The target is a DUF551 domain-containing protein from Pasteurella.

Target sequence: MDNNGWISVKERFPKPDQDVLVATWTGSKYAIGFATYKKHYGSMRFIEPNYEYYGVCEVATKCDFWRELPEPPKTPENNL

Starting nanobody, numbered sequentially along the chain: QVQLVESGGGLVQAGGSLRLSCAASGSISSLYDLGWYRQAPGKQRELVAVIIGGDDPIYADSVEGRSTISSDNAKNTVYLQLSSLKPEDTAVYYCNARRIVGYYFYDREHYWGQGTQVTVSS

Backbone model:
Amino acid sequence: MDNNGWISVKERFPKPDQDVLVATWTGSKYAIGFATYKKHYGSMRFIEPNYEYYGVCEVATKCDFWRELPEPPKTPENNL
Amino acid sequence: QVQLVESGGGLVQAGGSLRLSCAASGSISSLYDLGWYRQAPGKQRELVAVIIGGDDPIYADSVEGRSTISSDNAKNTVYLQLSSLKPEDTAVYYCNARRIVGYYFYDREHYWGQGTQVTVSS
Repeated sequence: MDNNGWISVKERFPKPDQDVLVATWTGSKYAIGFATYKKHYGSMRFIEPNYEYYGVCEVATKCDFWRELPEPPKTPENNL
Repeated sequence: QVQLVESGGGLVQAGGSLRLSCAASGSISSLYDLGWYRQAPGKQRELVAVIIGGDDPIYADSVEGRSTISSDNAKNTVYLQLSSLKPEDTAVYYCNARRIVGYYFYDREHYWGQGTQVTVSS
């Protein structure tokens, strides 16, 4: 069933080092954000962009669903 | 808003154990993650252990096998059990939590305790 491109981690994971959108259950709703699926303390995890609040520590997020990032907007073309 | 207060630090001999406690002023079951960080003088703050979304805990390599993080929702308290302590474990230990408040998980509140000192003598 199509879920607007959201993929359950129970079905499959992204490729290593793939940048994705993540949906995580907060207890009352899903929240979304950007993360990279990469190695973190011996396991593959969804890692947020570096955040000054935690210093140099990588911050993991629990992923319930992920989706591929959209393609960028089209580059304008010369009409020749 | 949630306030966090750490306790259980102190002076301990190398090879000893301590249990750190972090008491929350509100329900910890509504928090997205719960964790412990530490900072030694002149060093950057580093992860010790964290529970995210109720998943299995994540431990820093430096404490893996020597530490256990746990929580007690009824007491609104997070614990860090440290064993086989070494002088390099000397640091201020901070309890941390976040609550995701918006549609994006970067839209969140961060809560930090004031820290508890752990000093490991040789």

Every structure here is computed, and each effect reflects how a predicted interface is rated rather than a measurement.

## Variant 1: I100S + G102S

In the binder's CDR3, Ile100 rests against target Thr26, and Gly102 grazes target Lys29 and Ala31. Predicted affinity falls sharply, so the starting design remains the parent. The variant has no reliable pose. Lost nonpolar contact at 100 or crowding at 102 could be responsible.

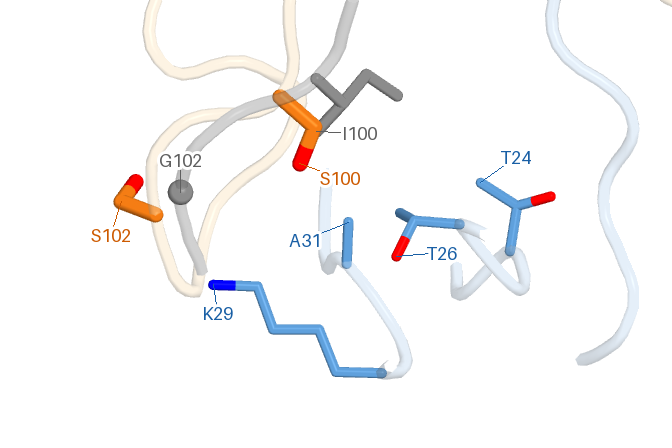
I100S + G102S near target Thr24, Thr26, Lys29 and Ala31, with old side chains gray, new ones orange and target residues blue. In every panel, a dashed line is a polar contact in that particular model; the discussion ignores those that don't recur across predictions.

## Variant 2: G53Y + I58M

Both swaps are in CDR2, where Gly53 brushes target Lys62 and Ile58 sits against target His40, Tyr41 and Arg45. The pair is disfavored by the calculation and dropped. With no dependable pose, it is unclear whether the bulky tyrosine or the longer, more flexible methionine is at fault.

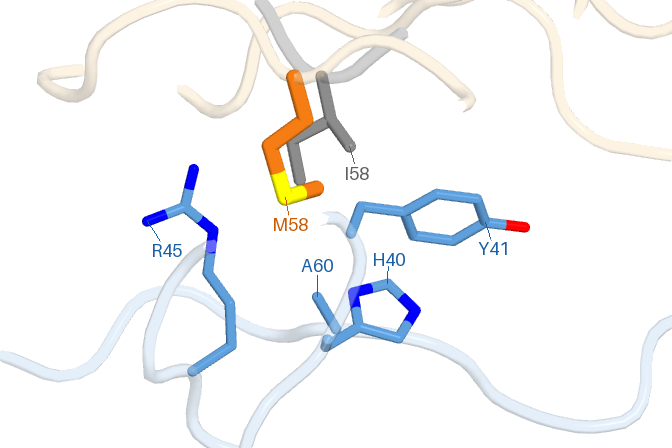
I58M beside target His40, Tyr41, Arg45 and Ala60.

## Variant 3: D55E + N96S

CDR2's Asp55 lies against target Lys62, while Asn96 of CDR3 only skims target Tyr54. This variant comes out behind in the prediction, leaving the parent unchanged. Its placement is uncertain. Glutamate preserves the negative charge, so its extra length or the change at 96 may be the problem.

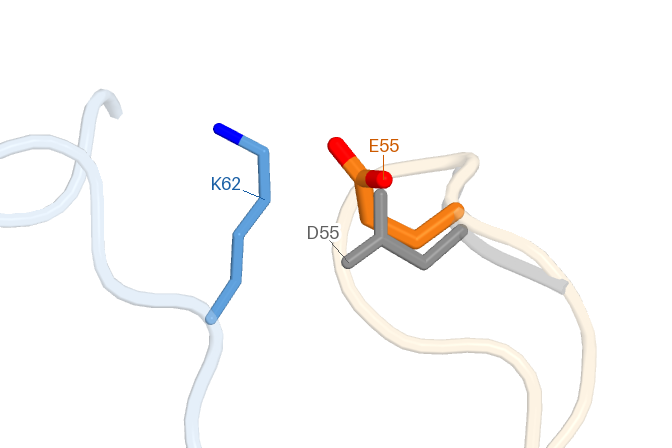
D55E next to target Lys62.

## Variant 4: D55F

Here the binder's Asp55, which contacts target Lys62, is replaced alone. The swap is predicted to diminish binding and is not kept. No trustworthy pose emerges, but a small acidic residue plausibly suits the neighboring lysine better than a large uncharged ring.

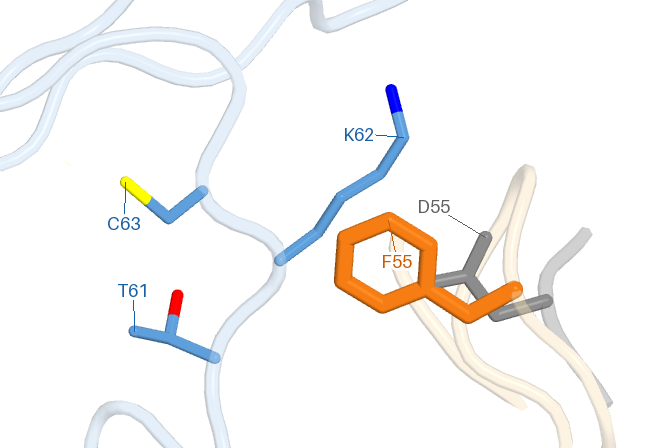
D55F with target Thr61, Lys62 and Cys63.

## Variant 5: V101N + Y106F

In CDR3, the backbone of Val101 hydrogen-bonds to target Lys29. Tyr106 covers target Gly33, Glu48 and Pro49 and hydrogen-bonds to the backbone of Phe34. Together the swaps are predicted to destabilize the complex, and the parent stands. The pose is unresolved. Removing the tyrosine hydroxyl may cost a hydrogen bond, though V101N could matter as much.

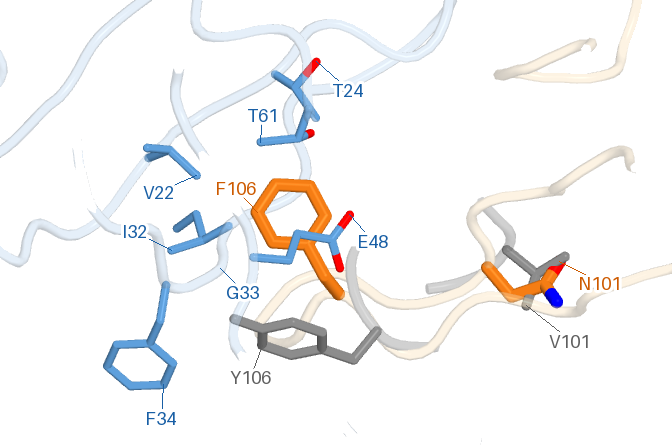
Y106F and V101N, with target residues including Ile32, Gly33, Phe34 and Glu48.

## Variant 6: I52L + Y104V

Ile52 of CDR2 touches target Ala60, and Tyr104 of CDR3 leans on target Ile32. Predicted affinity is essentially unchanged, and the parent is retained.

Leu52 still meets Ala60, while Val104 hardly reaches target Ala31 and Ile32. The binder shifts: its Tyr32 leaves target Thr24 and Lys62, its Leu31 settles on target Thr26 and Gly27, and its Arg99 hydrogen-bonds to the Thr26 backbone. These gains and losses may roughly cancel.

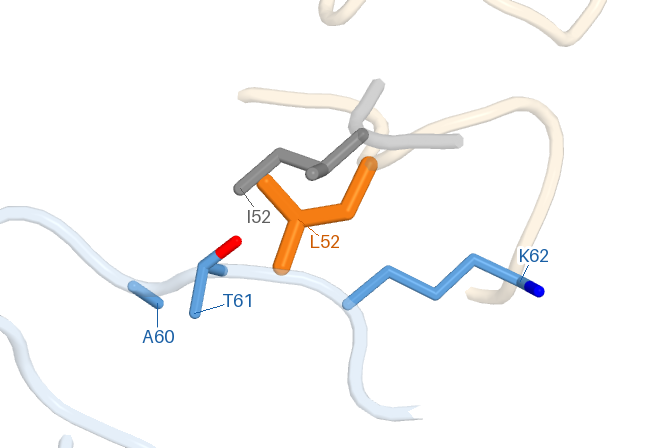
I52L near target Ala60, Thr61 and Lys62.

## Variant 7: Y106P

The binder's Tyr106, which spans target Gly33, Glu48 and Pro49 and bonds to the Phe34 backbone, becomes proline. The calculation disfavors the swap, so it is discarded. No pose can be assigned with confidence. Proline lacks both the aromatic surface and the hydroxyl, and may also distort the loop.

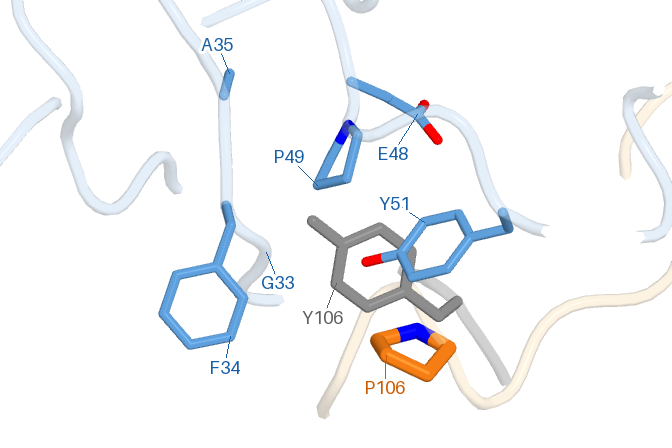
Y106P among target Gly33, Phe34, Glu48 and Pro49.

## Variant 8: Y32N + N96M

CDR1's Tyr32 contacts target Thr24 and hydrogen-bonds to it and to the backbone of Lys62. The binder's Asn96 sits at the fringe of target Tyr54. Predicted affinity falls, and neither swap is kept. The binder's position is poorly defined. Asparagine may be too short to replace the tyrosine, but the methionine's effect cannot be separated out.

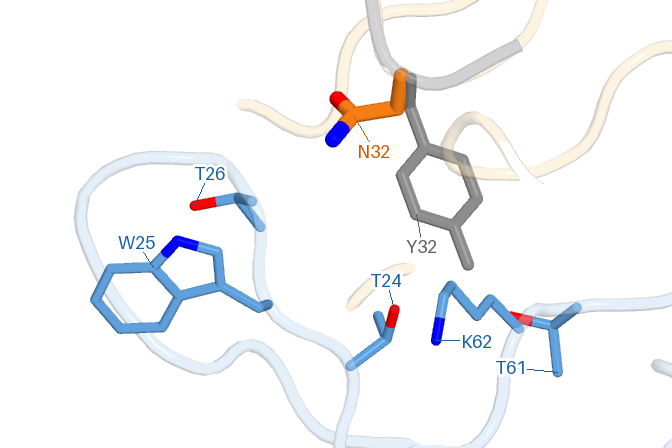
Y32N near target Thr24, Trp25, Thr26 and Lys62.

## Variant 9: F105W

Phe105 of CDR3 nestles among target Val22, Ala31, Ile32, Gly33, Glu48 and Thr61, pairing backbone to backbone with Ile32. The swap is predicted to stabilize the complex, and this variant becomes the parent.

Trp105 keeps those contacts, extends to target Thr24, Ala35 and Cys63, and hydrogen-bonds to Thr24. Elsewhere, binder Tyr32 releases target Thr24 and Lys62, binder Leu31 meets target Thr26 and Gly27, and binder Asp56 forms a salt bridge with target Arg45. The pocket seems to accept a larger hydrophobic group, though the gain may partly reflect these rearrangements.

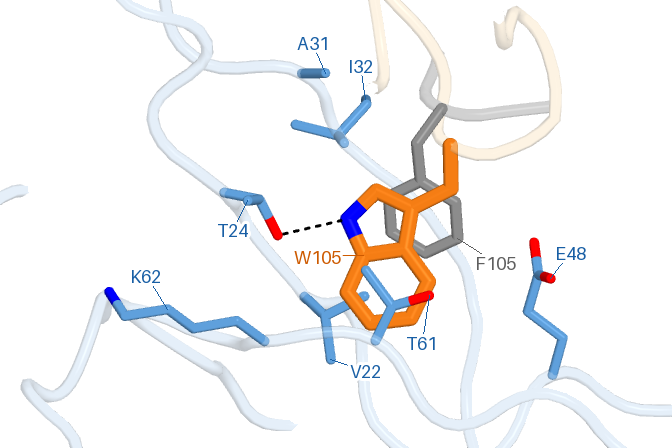
F105W amid target Val22, Thr24, Ala31, Ile32, Glu48 and Thr61.

## Variant 10: Y106L

In the new parent, the binder's Tyr106 makes only glancing contact with target Glu48. Leucine here comes out far behind in the prediction and is not adopted. It yields no credible pose, and so faint a contact does not explain the loss. Tyrosine may help shape CDR3.

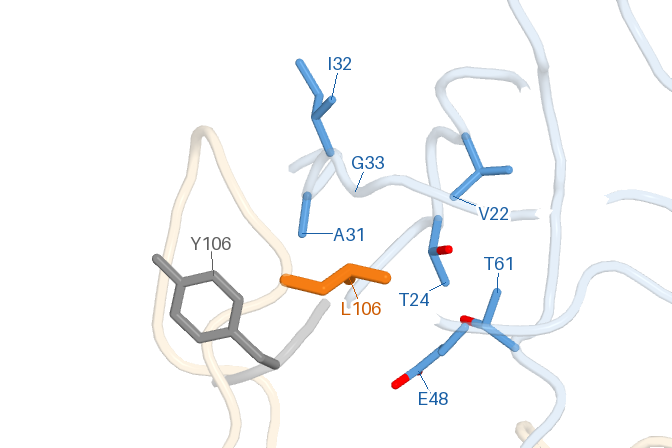
Y106L with target residues including Ile32, Gly33 and Glu48.

## Variant 11: I58V + R108K

The binder's Ile58 lies against target His40, Tyr41 and Arg45. Arg108 in CDR3 forms a salt bridge with target Glu48 and a hydrogen bond with Thr61. These conservative swaps are predicted to boost binding, and both carry forward. Val58 and Lys108 keep the same partners, so the contacts neither explain the gain nor show which swap supplies it.

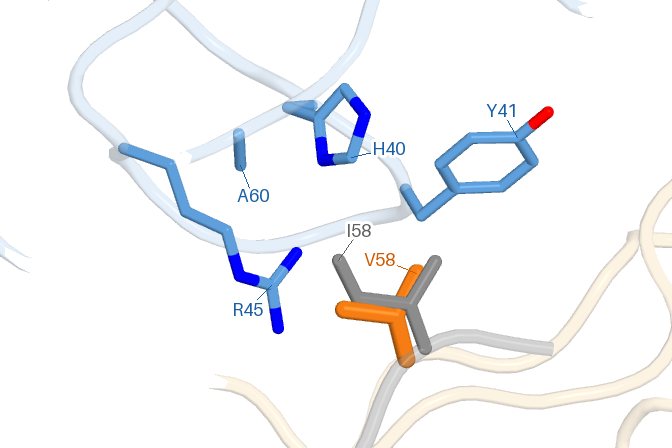
I58V beside target His40, Tyr41, Arg45 and Ala60.

## Variant 12: R98N + Y103F

CDR3's Arg98 rests on target Tyr54 and hydrogen-bonds to the Ala60 backbone. Binder Tyr103 touches target Lys29 and pairs with the Ile32 backbone. The variant comes out behind in the prediction, so the parent stays.

Phe103 preserves the tyrosine's contacts, but Asn98 finds no lasting partner. Binder Val58 also loses target His40, and binder His110 loses its hydrogen bond to target Tyr54. The shorter reach at 98 is the likelier cause, although it is not tested alone.

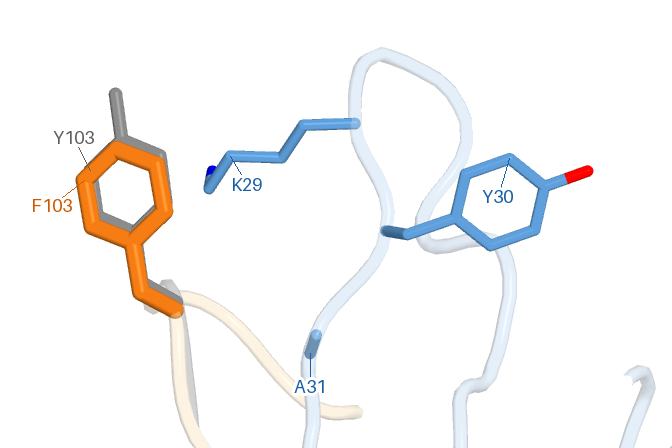
Y103F near target Lys29, Tyr30 and Ala31.

## Variant 13: D33N

Asp33 in CDR1 scarcely contacts target Ala60. Neutralizing it is predicted to destabilize the complex severely, and the swap is dropped.

Asn33 gains a hydrogen bond to the Ala60 backbone. Binder Arg98 trades target Tyr54 for a salt bridge with Glu48, while binder Leu31 and Pro57 lose contacts with target Thr26 and Arg45, respectively. The aspartate's charge may help organize the binder's loops, a role the new hydrogen bond would not replace.

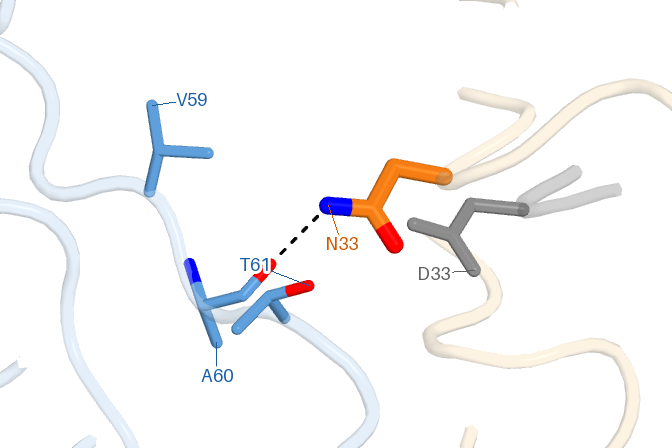
D33N alongside target Val59, Ala60 and Thr61.

## Variant 14: Y103E + W105I

Binder Tyr103 touches target Lys29, and Trp105 fills the pocket around target Val22, Ala31 and Thr61 while hydrogen-bonding to Thr24. Both pair with the backbone of target Ile32. Predicted affinity rises, making this the new parent.

The backbone pairing survives at both positions, though Glu103 no longer rests on Lys29. Ile105 gives up target Thr24, Phe46 and Cys63 but holds the pocket's core. Binder Tyr106 regains target Gly33 and its bond to Phe34, and binder Leu31 reaches target Trp25. Binder Leu47, Arg98 and Tyr104 lose their packing on target Tyr41, Tyr54 and Ile32, respectively.

Glutamate and isoleucine may act through attraction to Lys29 and a better-seated loop, but neither can be credited alone.

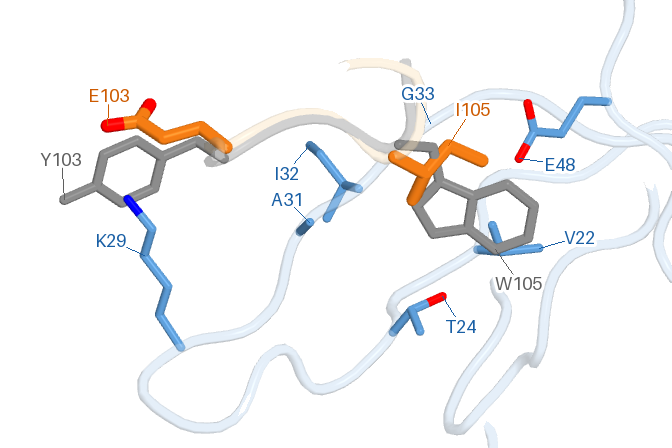
W105I and Y103E with target residues including Val22, Lys29, Ala31 and Ile32.

## Variant 15: D56L + I100L

Asp56 of CDR2 forms a salt bridge with target Arg45, and binder Ile100 sits on target Thr24 and Thr26. The pair is strongly disfavored by the calculation and set aside.

Leu56 still touches Arg45 but cannot pair with its charge, while Leu100 keeps both threonines. Binder Leu31 loses target Trp25, and new contacts from binder Tyr37 to target Val56 and binder Arg98 to target Ala60 do not compensate. The missing salt bridge is the main suspect, though leucine's shape at 100 may contribute.

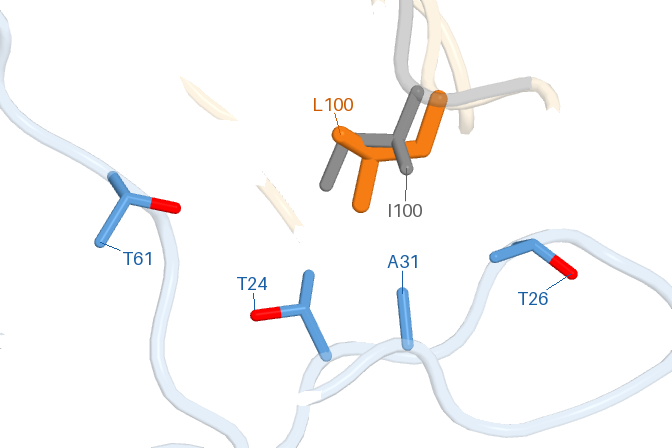
I100L near target Thr24, Thr26, Ala31 and Thr61.

## Variant 16: I100N

The binder's Ile100, seated on target Thr24 and Thr26, now changes alone. Asparagine is predicted to diminish binding, so the parent keeps isoleucine. Asn100 only brushes those threonines and target Ala31 and Thr61. A branched nonpolar side chain probably fits the threonine methyl groups better than a polar amide does.

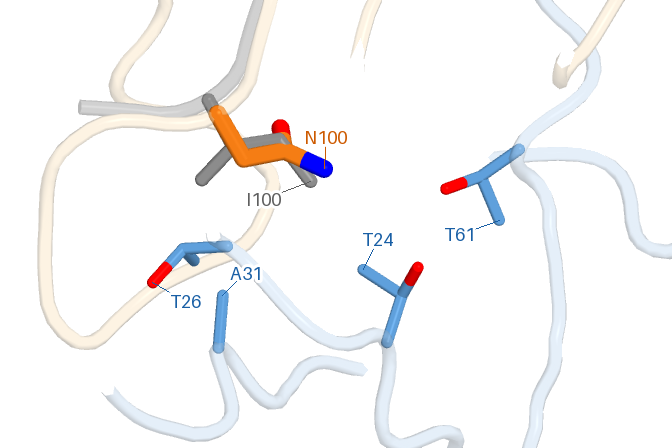
I100N with target Thr24, Thr26, Ala31 and Thr61.

## Variant 17: G53D

The binder's Gly53 lies just within reach of target Lys62. With aspartate here, predicted affinity falls steeply, and the parent is kept.

Asp53 forms a salt bridge with Lys62, and binder Ile52 and Tyr104 pick up target Arg45 and Ile32, respectively. However, binder Leu31 lifts off target Trp25, Thr26 and Gly27. Adding a side chain at 53 may disturb how the neighboring loops sit, which would also fit the earlier result with tyrosine.

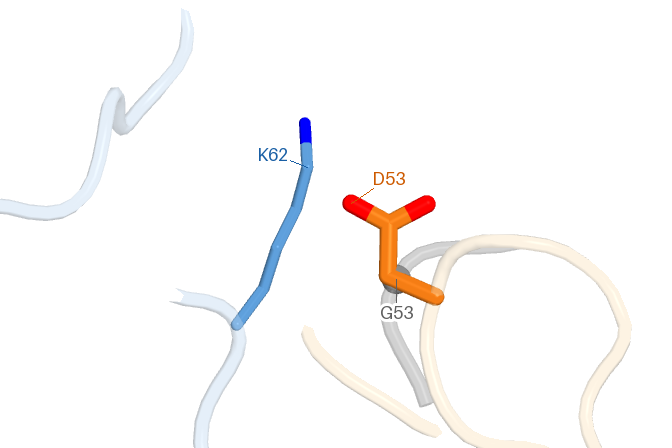
G53D next to target Lys62.

## Variant 18: G102Y + E103W

Binder Gly102 lightly contacts target Thr26, Lys29 and Ala31, and Glu103 pairs with the backbone of target Ile32. The swaps are predicted to destabilize the complex greatly and are not kept. No convincing pose is found. Large rings may crowd this turn, or the loop may need glycine's flexibility.

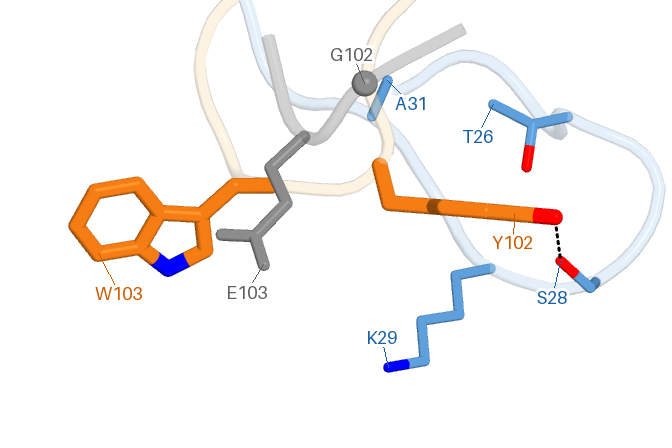
G102Y + E103W near target Thr26, Ser28, Lys29 and Ala31.

## The best design and what the target wants

Variant 14 is the best overall, differing from the start by I58V + Y103E + F105I + R108K. It comes out far ahead of the start in the prediction, though its modelled interface is only moderately confident.

Final sequence: QVQLVESGGGLVQAGGSLRLSCAASGSISSLYDLGWYRQAPGKQRELVAVIIGGDDPVYADSVEGRSTISSDNAKNTVYLQLSSLKPEDTAVYYCNARRIVGEYIYDKEHYWGQGTQVTVSS

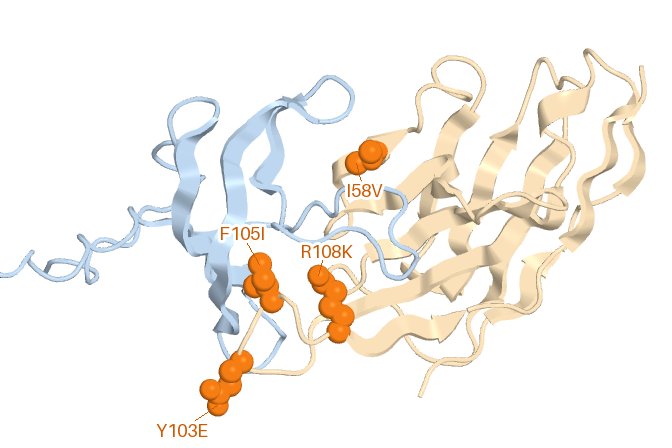
The whole final complex, with the target pale blue, the binder pale orange and side chains that differ from the start as orange spheres.

The predictions favor a CDR3 that lies along the target's strand, with binder positions 103 and 105 hydrogen-bonding to the Ile32 backbone. Position 105 suits a hydrophobic side chain in the pocket around target Val22, Ala31 and Thr61. Tryptophan improves on phenylalanine there, and isoleucine does better still when accompanied by Glu103. Nearby, the favored binder residues are isoleucine at 100 against target Thr24 and Thr26, tyrosine at 106 by target Gly33 and Phe34, and a positive charge at 108 facing target Glu48.

Around this core, the best model places an acid at binder position 56 against target Arg45 and a compact hydrophobic residue at 58 against target His40 and Tyr41. Binder Leu31 covers target Trp25 through Gly27, while binder His110 and Trp112 meet target Tyr53 and Tyr54.

The calculations argue against polar residues at binder position 100 and against replacing Tyr106, Asp33, Asp55 or Gly53. Replacing Gly102 or shortening Arg98 also looks risky, though both are tested only in pairs. A new hydrogen bond or salt bridge can accompany a large predicted loss, so it is worth checking what the surrounding loops give up to make it.